The site on this bacterial GNAT family acetyltransferase posed a mixed chemical problem: it combined an exposed strand edge, a partly aromatic surface and loops bearing polar and charged groups. A binder had to match hydrogen-bonding partners while covering nonpolar side chains. All structures and outcomes described here were computed, and experiments might show different effects on binding.

Target sequence: MALIEAGTPVGILAHAEGRTVGWCSVAPRETYRKLSRQQDDTEAGIWSIVCFYVPKASRGSGLASALLDAAIDHAFANGARTIEAYPVDKASPSYRFMGFRNMFVARGFHEIGMAGSRRHVMRLER

Starting binder sequence: QPFKLKGLNKKDPAGRALLDAIQEFLPVALLDIDNPEDRKEYKKLLKELKKRRKDVKEFAKQFPKEIRTTIKEYTKELFGFLEQQLQDAEDAQ

Predicted starting complex, target first:
Amino acid sequence: MALIEAGTPVGILAHAEGRTVGWCSVAPRETYRKLSRQQDDTEAGIWSIVCFYVPKASRGSGLASALLDAAIDHAFANGARTIEAYPVDKASPSYRFMGFRNMFVARGFHEIGMAGSRRHVMRLER
Amino acid sequence: QPFKLKGLNKKDPAGRALLDAIQEFLPVALLDIDNPEDRKEYKKLLKELKKRRKDVKEFAKQFPKEIRTTIKEYTKELFGFLEQQLQDAEDAQ
Repeated sequence: MALIEAGTPVGILAHAEGRTVGWCSVAPRETYRKLSRQQDDTEAGIWSIVCFYVPKASRGSGLASALLDAAIDHAFANGARTIEAYPVDKASPSYRFMGFRNMFVARGFHEIGMAGSRRHVMRLER
Repeated sequence: QPFKLKGLNKKDPAGRALLDAIQEFLPVALLDIDNPEDRKEYKKLLKELKKRRKDVKEFAKQFPKEIRTTIKEYTKELFGFLEQQLQDAEDAQ
């Protein structure tokens, strides 16, 4: 059972012109039931970025990058020591909602392995 | 100018709704579509999800009013993406 702290994020919403236009999910890794079943609870302070929603009308506008930057800042501001993400190569036809590897490399993430055949497991540490 | 960004937590109804929506898709979205055993489970879970989401408008009503439109758009787009991902993998087989 996880303790819920005030201000701990579970996602980032983006607004433009008074409307919600996108989001991404960012939270402690144990928040995501599928991820928390990996059995390795010895690494404290790991937060996951798992999904982006960037609607078709907002693509090419910088929204995904803005969401990623906000998610990184929020995670570290709230106690993350490590941020983990699972992006794909830009050419991949699959899992594109996880983000693209190059976006994460540009922000200093390093690859530690693969999740399946297409997703890179990437981490950024303080 | 371009975007105002807001962090959400579990006490925020919009945050709870976002987390719940993501948790519903993650079991499908995290499977390895290129692994034949995972692909079988993917098909099964996607079919079950399609049944639960037959009426996206009805599904969206259980969420706070201010995010209902966004939830409907997200659900349709992610659902379409998961279906296309499966089709692409089967075509490459």

The starting binder paired its N-terminal strand with the target's backbone between V10 and H15. Its first and third helices lay across target W23, Y53 and F97, and the loop after its first helix reached target Y95, S117 and R118. Each variant was compared with its parent, the best design at that point.

## Variant 1: G7T

G7T left predicted binding essentially unchanged and was not retained. The glycine, in the binder's strand, had only grazed target G11, I12 and H74. Threonine, which generally suits strands, packed against I12 and H74, but binder L5 lost contact with target A70, possibly cancelling the gain.

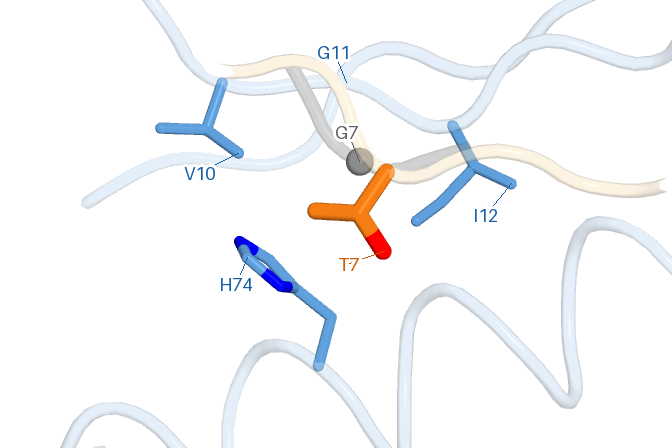
G7T near target V10, G11, I12 and H74, with the old side chain in gray, the new one in orange and target residues in blue. These views use one predicted model apiece and draw its polar contacts as dashes; only those that persist from model to model count as bonds in the text.

## Variant 2: D32Y

D32Y was strongly disfavored by the calculation and was discarded. The binder's loop aspartate had hydrogen-bonded to target S117. The variant could not be placed reliably on the target, so its contacts were unknown; a bulky ring may have been a poor substitute for a compact carboxylate.

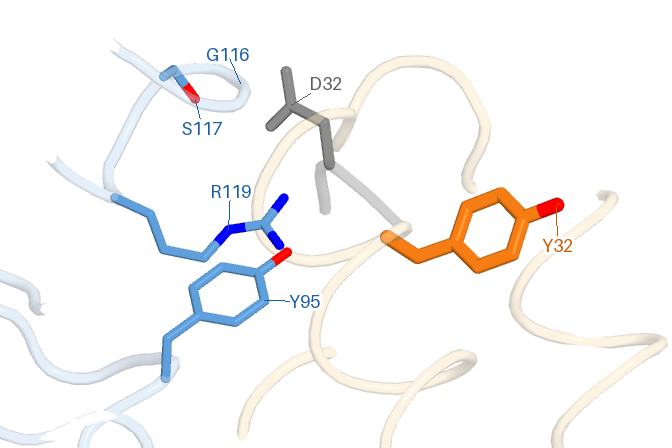
D32Y laid onto the parent's pose, with target Y95, G116, S117 and R119.

## Variant 3: G15I and E66T

Together, G15I and E66T ranked far worse, and the parent was kept. Binder G15, in the first helix, had lain at the fringe of target V10, and E66, in the third, at the fringe of target T20. No dependable pose emerged. Crowding at the former glycine or helix strain from β-branched residues was conceivable, but neither mutation could be singled out.

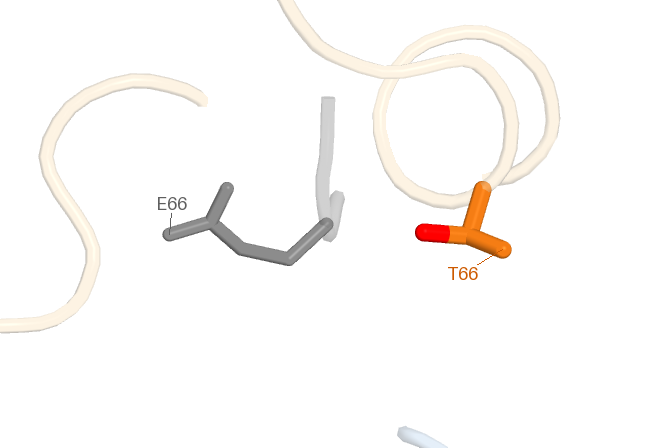
E66T laid onto the parent's pose, with no target residue near enough to draw.

## Variant 4: T70F

T70F was predicted to strengthen binding and became the new parent. The threonine, in the binder's third helix, had packed against target T20, W23 and Y53. Phenylalanine kept these partners and extended to V21 and G22, while binder L8 gained contact with target W23. Glycine leaves room above a strand, and the larger nonpolar side chain probably filled that space.

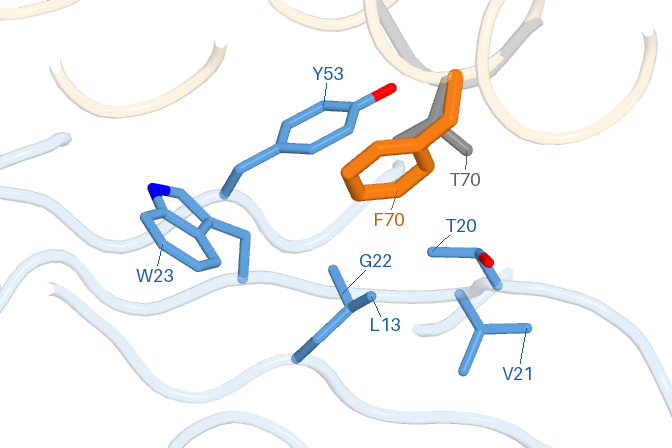
T70F with target L13, T20, V21, G22, W23 and Y53.

## Variant 5: L30M and Q85M

The predicted effect of L30M with Q85M was neutral, and the pair was not kept. At the end of the binder's first helix, M30 exchanged packing on target K34 and L35 for S36 and M98, preserving the backbone hydrogen bond to R119. In the third helix, M85 still touched target S94 and Y95 but lacked glutamine's hydrogen bond to the Y95 backbone.

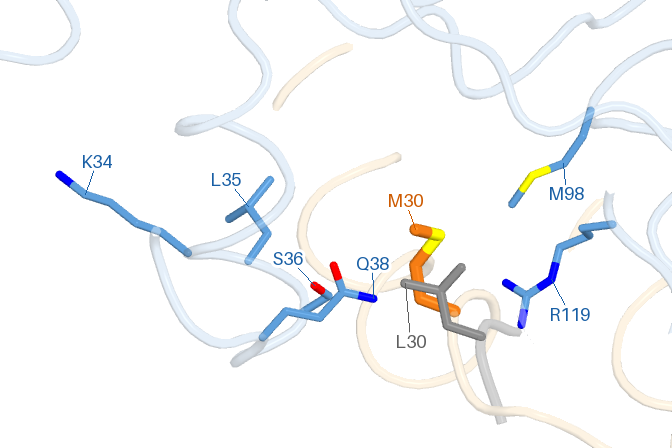
L30M with target K34, L35, S36, M98 and R119.

## Variant 6: I33S

With I33S, the modelled interface deteriorated sharply, and the mutation was dropped. The binder's loop isoleucine had packed on target Y95 and formed a backbone hydrogen bond with it. Serine made only glancing contact with target S94, Y95 and R118. Because serine offers the same backbone groups, the nonpolar side chain had presumably helped hold the loop in position.

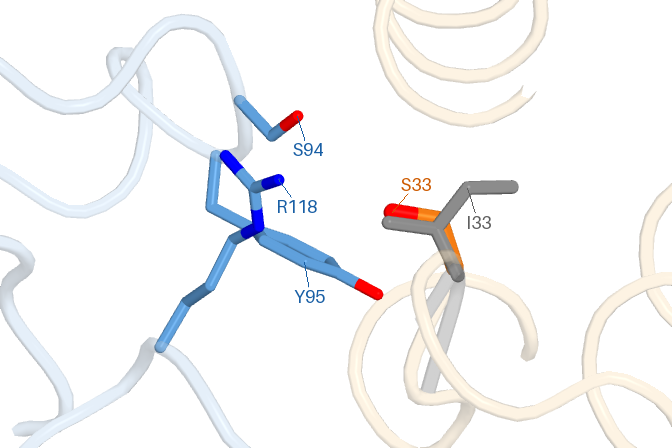
I33S with target S94, Y95 and R118.

## Variant 7: L30Y

L30Y was predicted to weaken binding and was not carried forward. Like leucine, the tyrosine packed on target K34 and L35, but its backbone no longer hydrogen-bonded to target R119. The large, rigid ring may have shifted the end of the binder's helix.

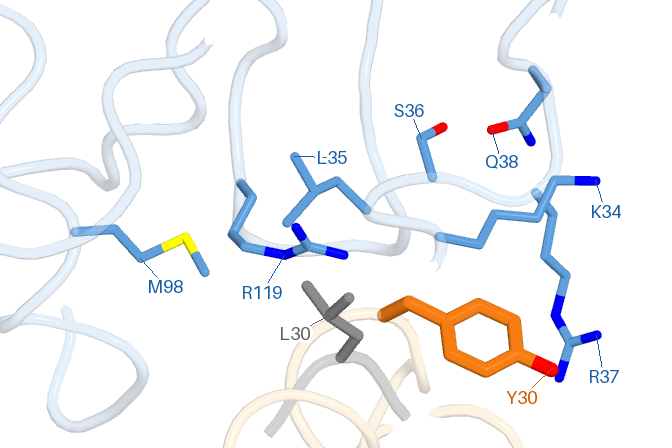
L30Y with target K34, L35, M98 and R119.

## Variant 8: L18I and Y74T

The combination of L18I and Y74T ranked worse, leaving the parent in place. In the binder's first helix, I18 retained target W23 and added L13. In the third, Y74 had covered target W23, C51 and Y53, whereas threonine reached only W23. Reduced aromatic coverage was a plausible cause, although L18I could have contributed and the binder's K10 also lost a backbone hydrogen bond to target T8.

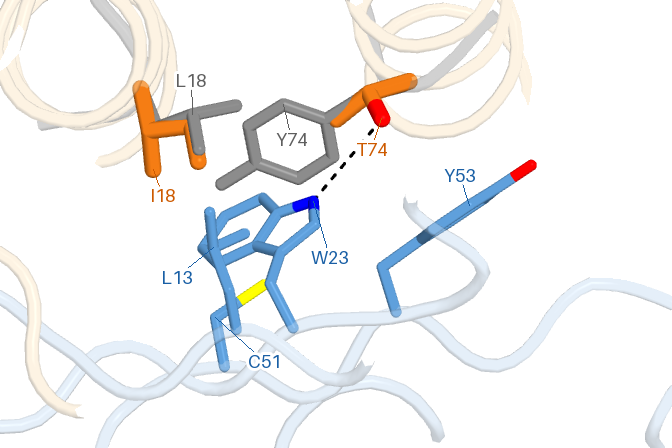
Y74T and L18I with target L13, W23, C51 and Y53.

## Variant 9: D32Y

D32Y, now on the T70F parent, again had a large negative predicted effect and was rejected. Aspartate had contacted target G116 and hydrogen-bonded to S117; tyrosine lay against target Y95 instead. Binder L30 and L31 lost their backbone hydrogen bonds to target R119 and Y95, respectively. Although binder D34 gained a salt bridge to R119, the ring appeared to have disturbed the loop's fit.

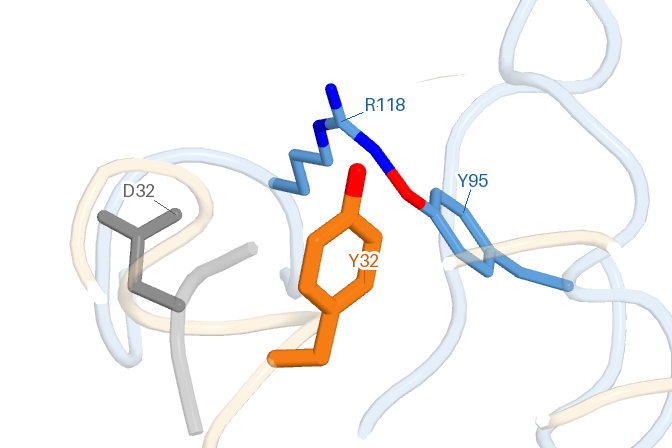
D32Y, with the parent binder laid onto the new pose, near target Y95 and R118.

## Variant 10: L30V

L30V ranked level with the parent and was not adopted. Valine gave up packing on target K34 and L35, but rested against target R119 and kept the backbone hydrogen bond to it. Leucine's particular side-chain contacts therefore seemed dispensable.

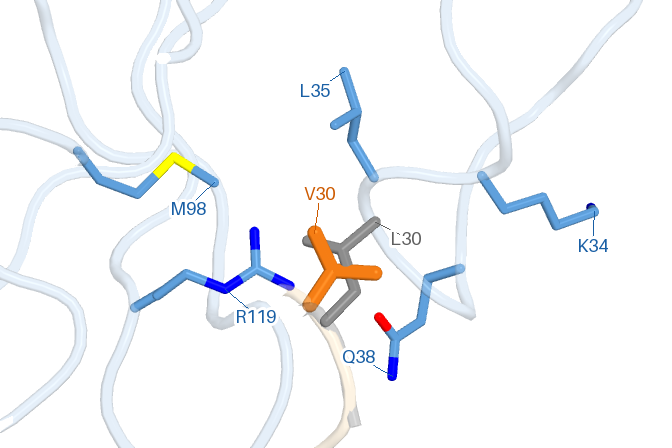
L30V with target K34, L35, M98 and R119.

## Variant 11: L30T

The calculation was indifferent to L30T, so leucine stayed. Threonine packed on target L35 and R119, no longer on K34, and preserved the backbone hydrogen bond. Of the replacements at binder position 30, only tyrosine lost this bond and ranked worse, suggesting that backbone placement mattered more than hydrophobicity.

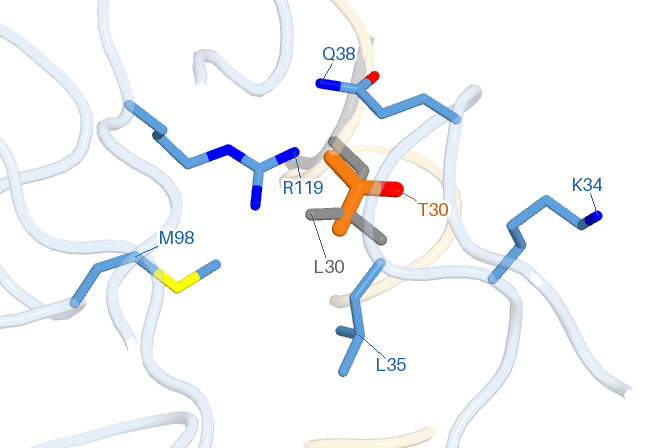
L30T with target K34, L35, M98 and R119.

## Variant 12: F70I

F70I made no appreciable difference to predicted binding, and phenylalanine was retained. Isoleucine lost target V21 and W23 but still covered T20, G22 and Y53, while binder E73 gained contact with Y53. Given the earlier result against threonine, nonpolar bulk seemed more important here than aromaticity.

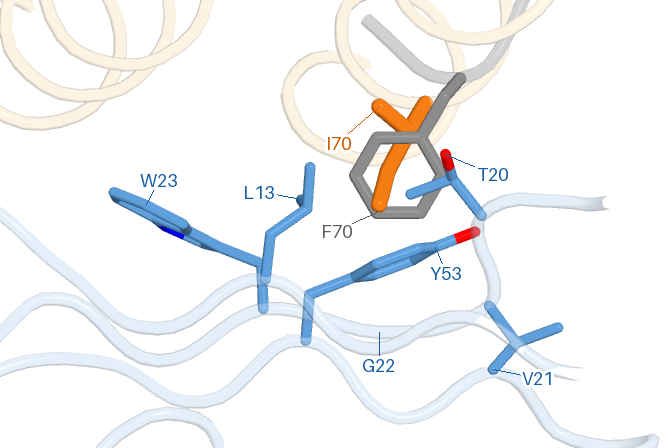
F70I with target T20, V21, G22, W23 and Y53.

## Variant 13: E77D

E77D was favored by the calculation and was carried forward. The glutamate, in the binder's third helix, had packed on target Y53 and formed a salt bridge with R59. The shorter aspartate gave up that bridge and hydrogen-bonded to Y53, which may have suited its reach better. Binder F25 and L26 also gained packing on target F97. However, hydrogen bonds from binder L30 and D32 to target R119 and S117 disappeared, so the contacts explained the gain only partly.

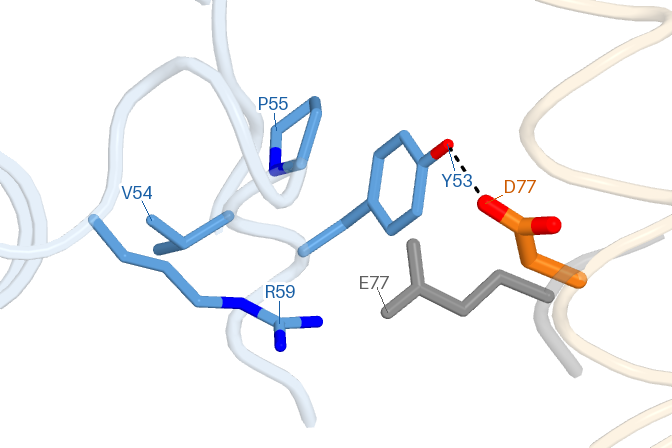
E77D with target Y53, V54, P55 and R59.

## Variant 14: I22F and Y74F

I22F with Y74F ranked about the same as the parent, which was kept. In the binder's first helix, F22 extended beyond target C51 to V50 and F97, while F74 retained target W23 and Y53 and added C51. Binder F25 and L26 lost contact with F97, and L26 with V50, suggesting that packing had merely been redistributed.

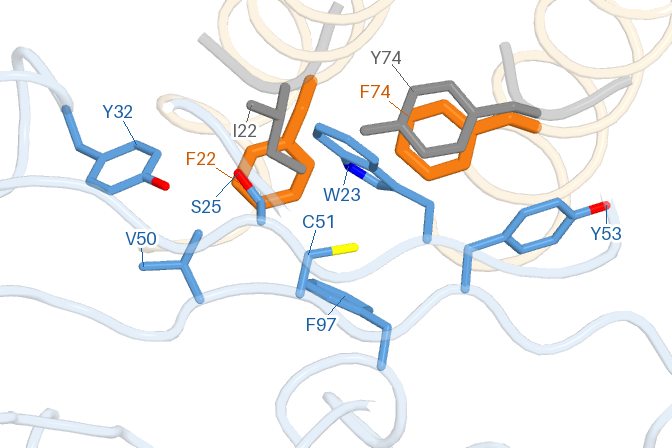
I22F and Y74F with target W23, V50, C51, Y53 and F97.

## Variant 15: K11N

The modelled interface neither improved nor deteriorated with K11N, which was set aside. The binder's loop lysine had touched target G7; asparagine packed on A6 and hydrogen-bonded to its backbone. Such a bond may add little when water can satisfy the same groups.

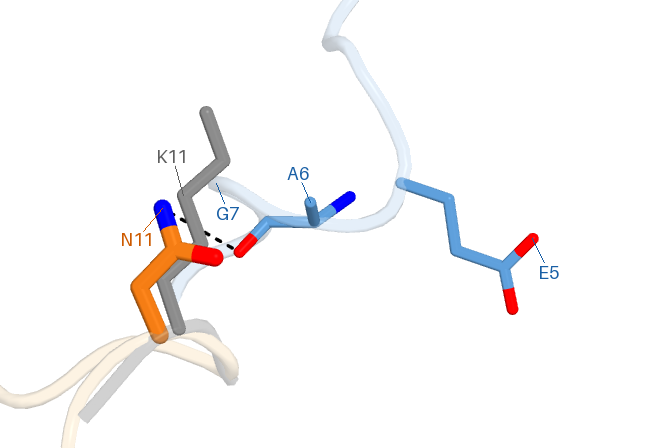
K11N with target E5, A6 and G7.

## Variant 16: L26N

L26N was disfavored by the calculation and was not kept. This leucine in the binder's first helix had packed among target Y32, V50 and F97. Asparagine scarcely reached Y32 and V50, and binder F25 also lost contact with F97. A polar amide was probably ill suited to this hydrophobic patch.

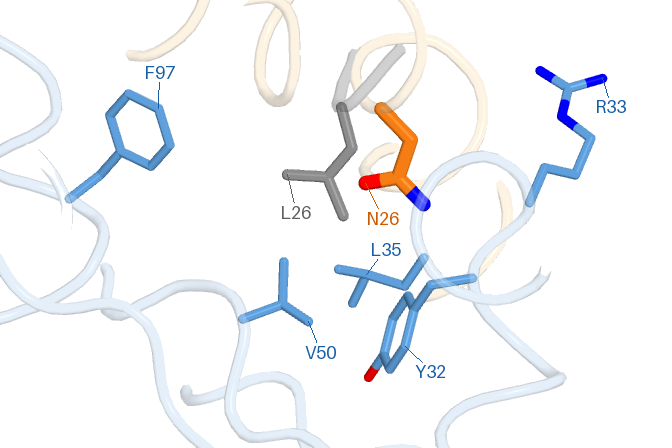
L26N with target Y32, L35, V50 and F97.

## Variant 17: Q1G and Q85M

The predicted effect of Q1G with Q85M was positive, and both were retained. Binder position 1 made no persistent target contact as either residue. Q85 now only brushed target S94 and Y95, whereas methionine packed against both, and binder L30 regained its backbone hydrogen bond to target R119. Better nonpolar contact may have helped, but Q85M was never tested alone and had brought no gain alongside L30M.

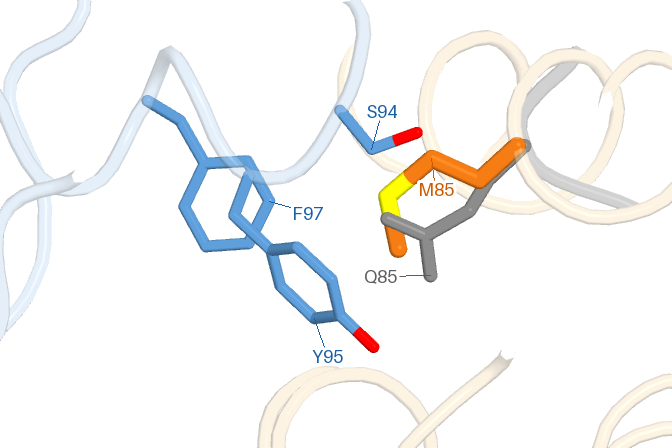
Q85M with target S94, Y95 and F97.

## Variant 18: K10L and Y74F

K10L with Y74F left the ranking essentially unchanged, and neither was adopted. In the binder's loop, L10 kept lysine's backbone hydrogen bond to target T8 and its packing on T8 and V10, adding L3 and I4. Binder F74 again added target C51, but binder F25 and L26 lost target F97 and V50, respectively, perhaps offsetting the new contacts.

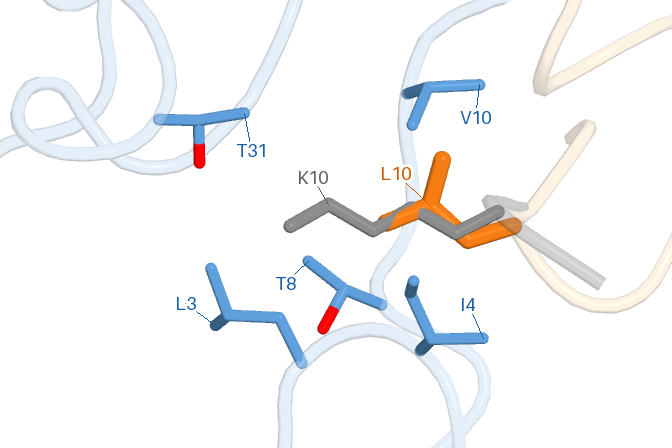
K10L with target L3, I4, T8, V10 and T31.

## Final design and requirements of the site

The best design carried Q1G, T70F, E77D and Q85M. It ranked far better than the starting binder, and its interface was predicted with confidence.

Final binder sequence: GPFKLKGLNKKDPAGRALLDAIQEFLPVALLDIDNPEDRKEYKKLLKELKKRRKDVKEFAKQFPKEIRTFIKEYTKDLFGFLEQMLQDAEDAQ

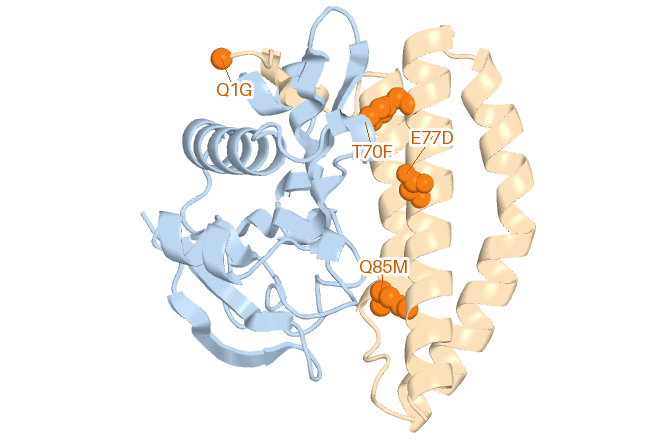
The final complex, with the target in pale blue, the binder in pale orange and side chains that differ from the start as orange spheres.

The predictions favored a binder that kept its strand pairing along the target's edge and covered the adjoining surface with nonpolar side chains: phenylalanine or isoleucine at binder position 70 over target G22 and Y53, and leucine at 26 against target Y32 and V50. Aspartate was preferred to glutamate at binder position 77, beside target Y53. An aromatic ring at binder position 74 and methionine at 85 had support only from paired mutations. In the binder's loop, the calculation favored a compact aspartate at 32 near target S117 and a hydrophobic isoleucine at 33 against target Y95, while position 30 accepted several nonaromatic side chains.

The predictions argued against tyrosine at binder positions 30 and 32, small polar residues at 26 and 33, and the pairs G15I with E66T and L18I with Y74T. Extra peripheral contacts at binder positions 7, 10 and 11 brought no predicted advantage.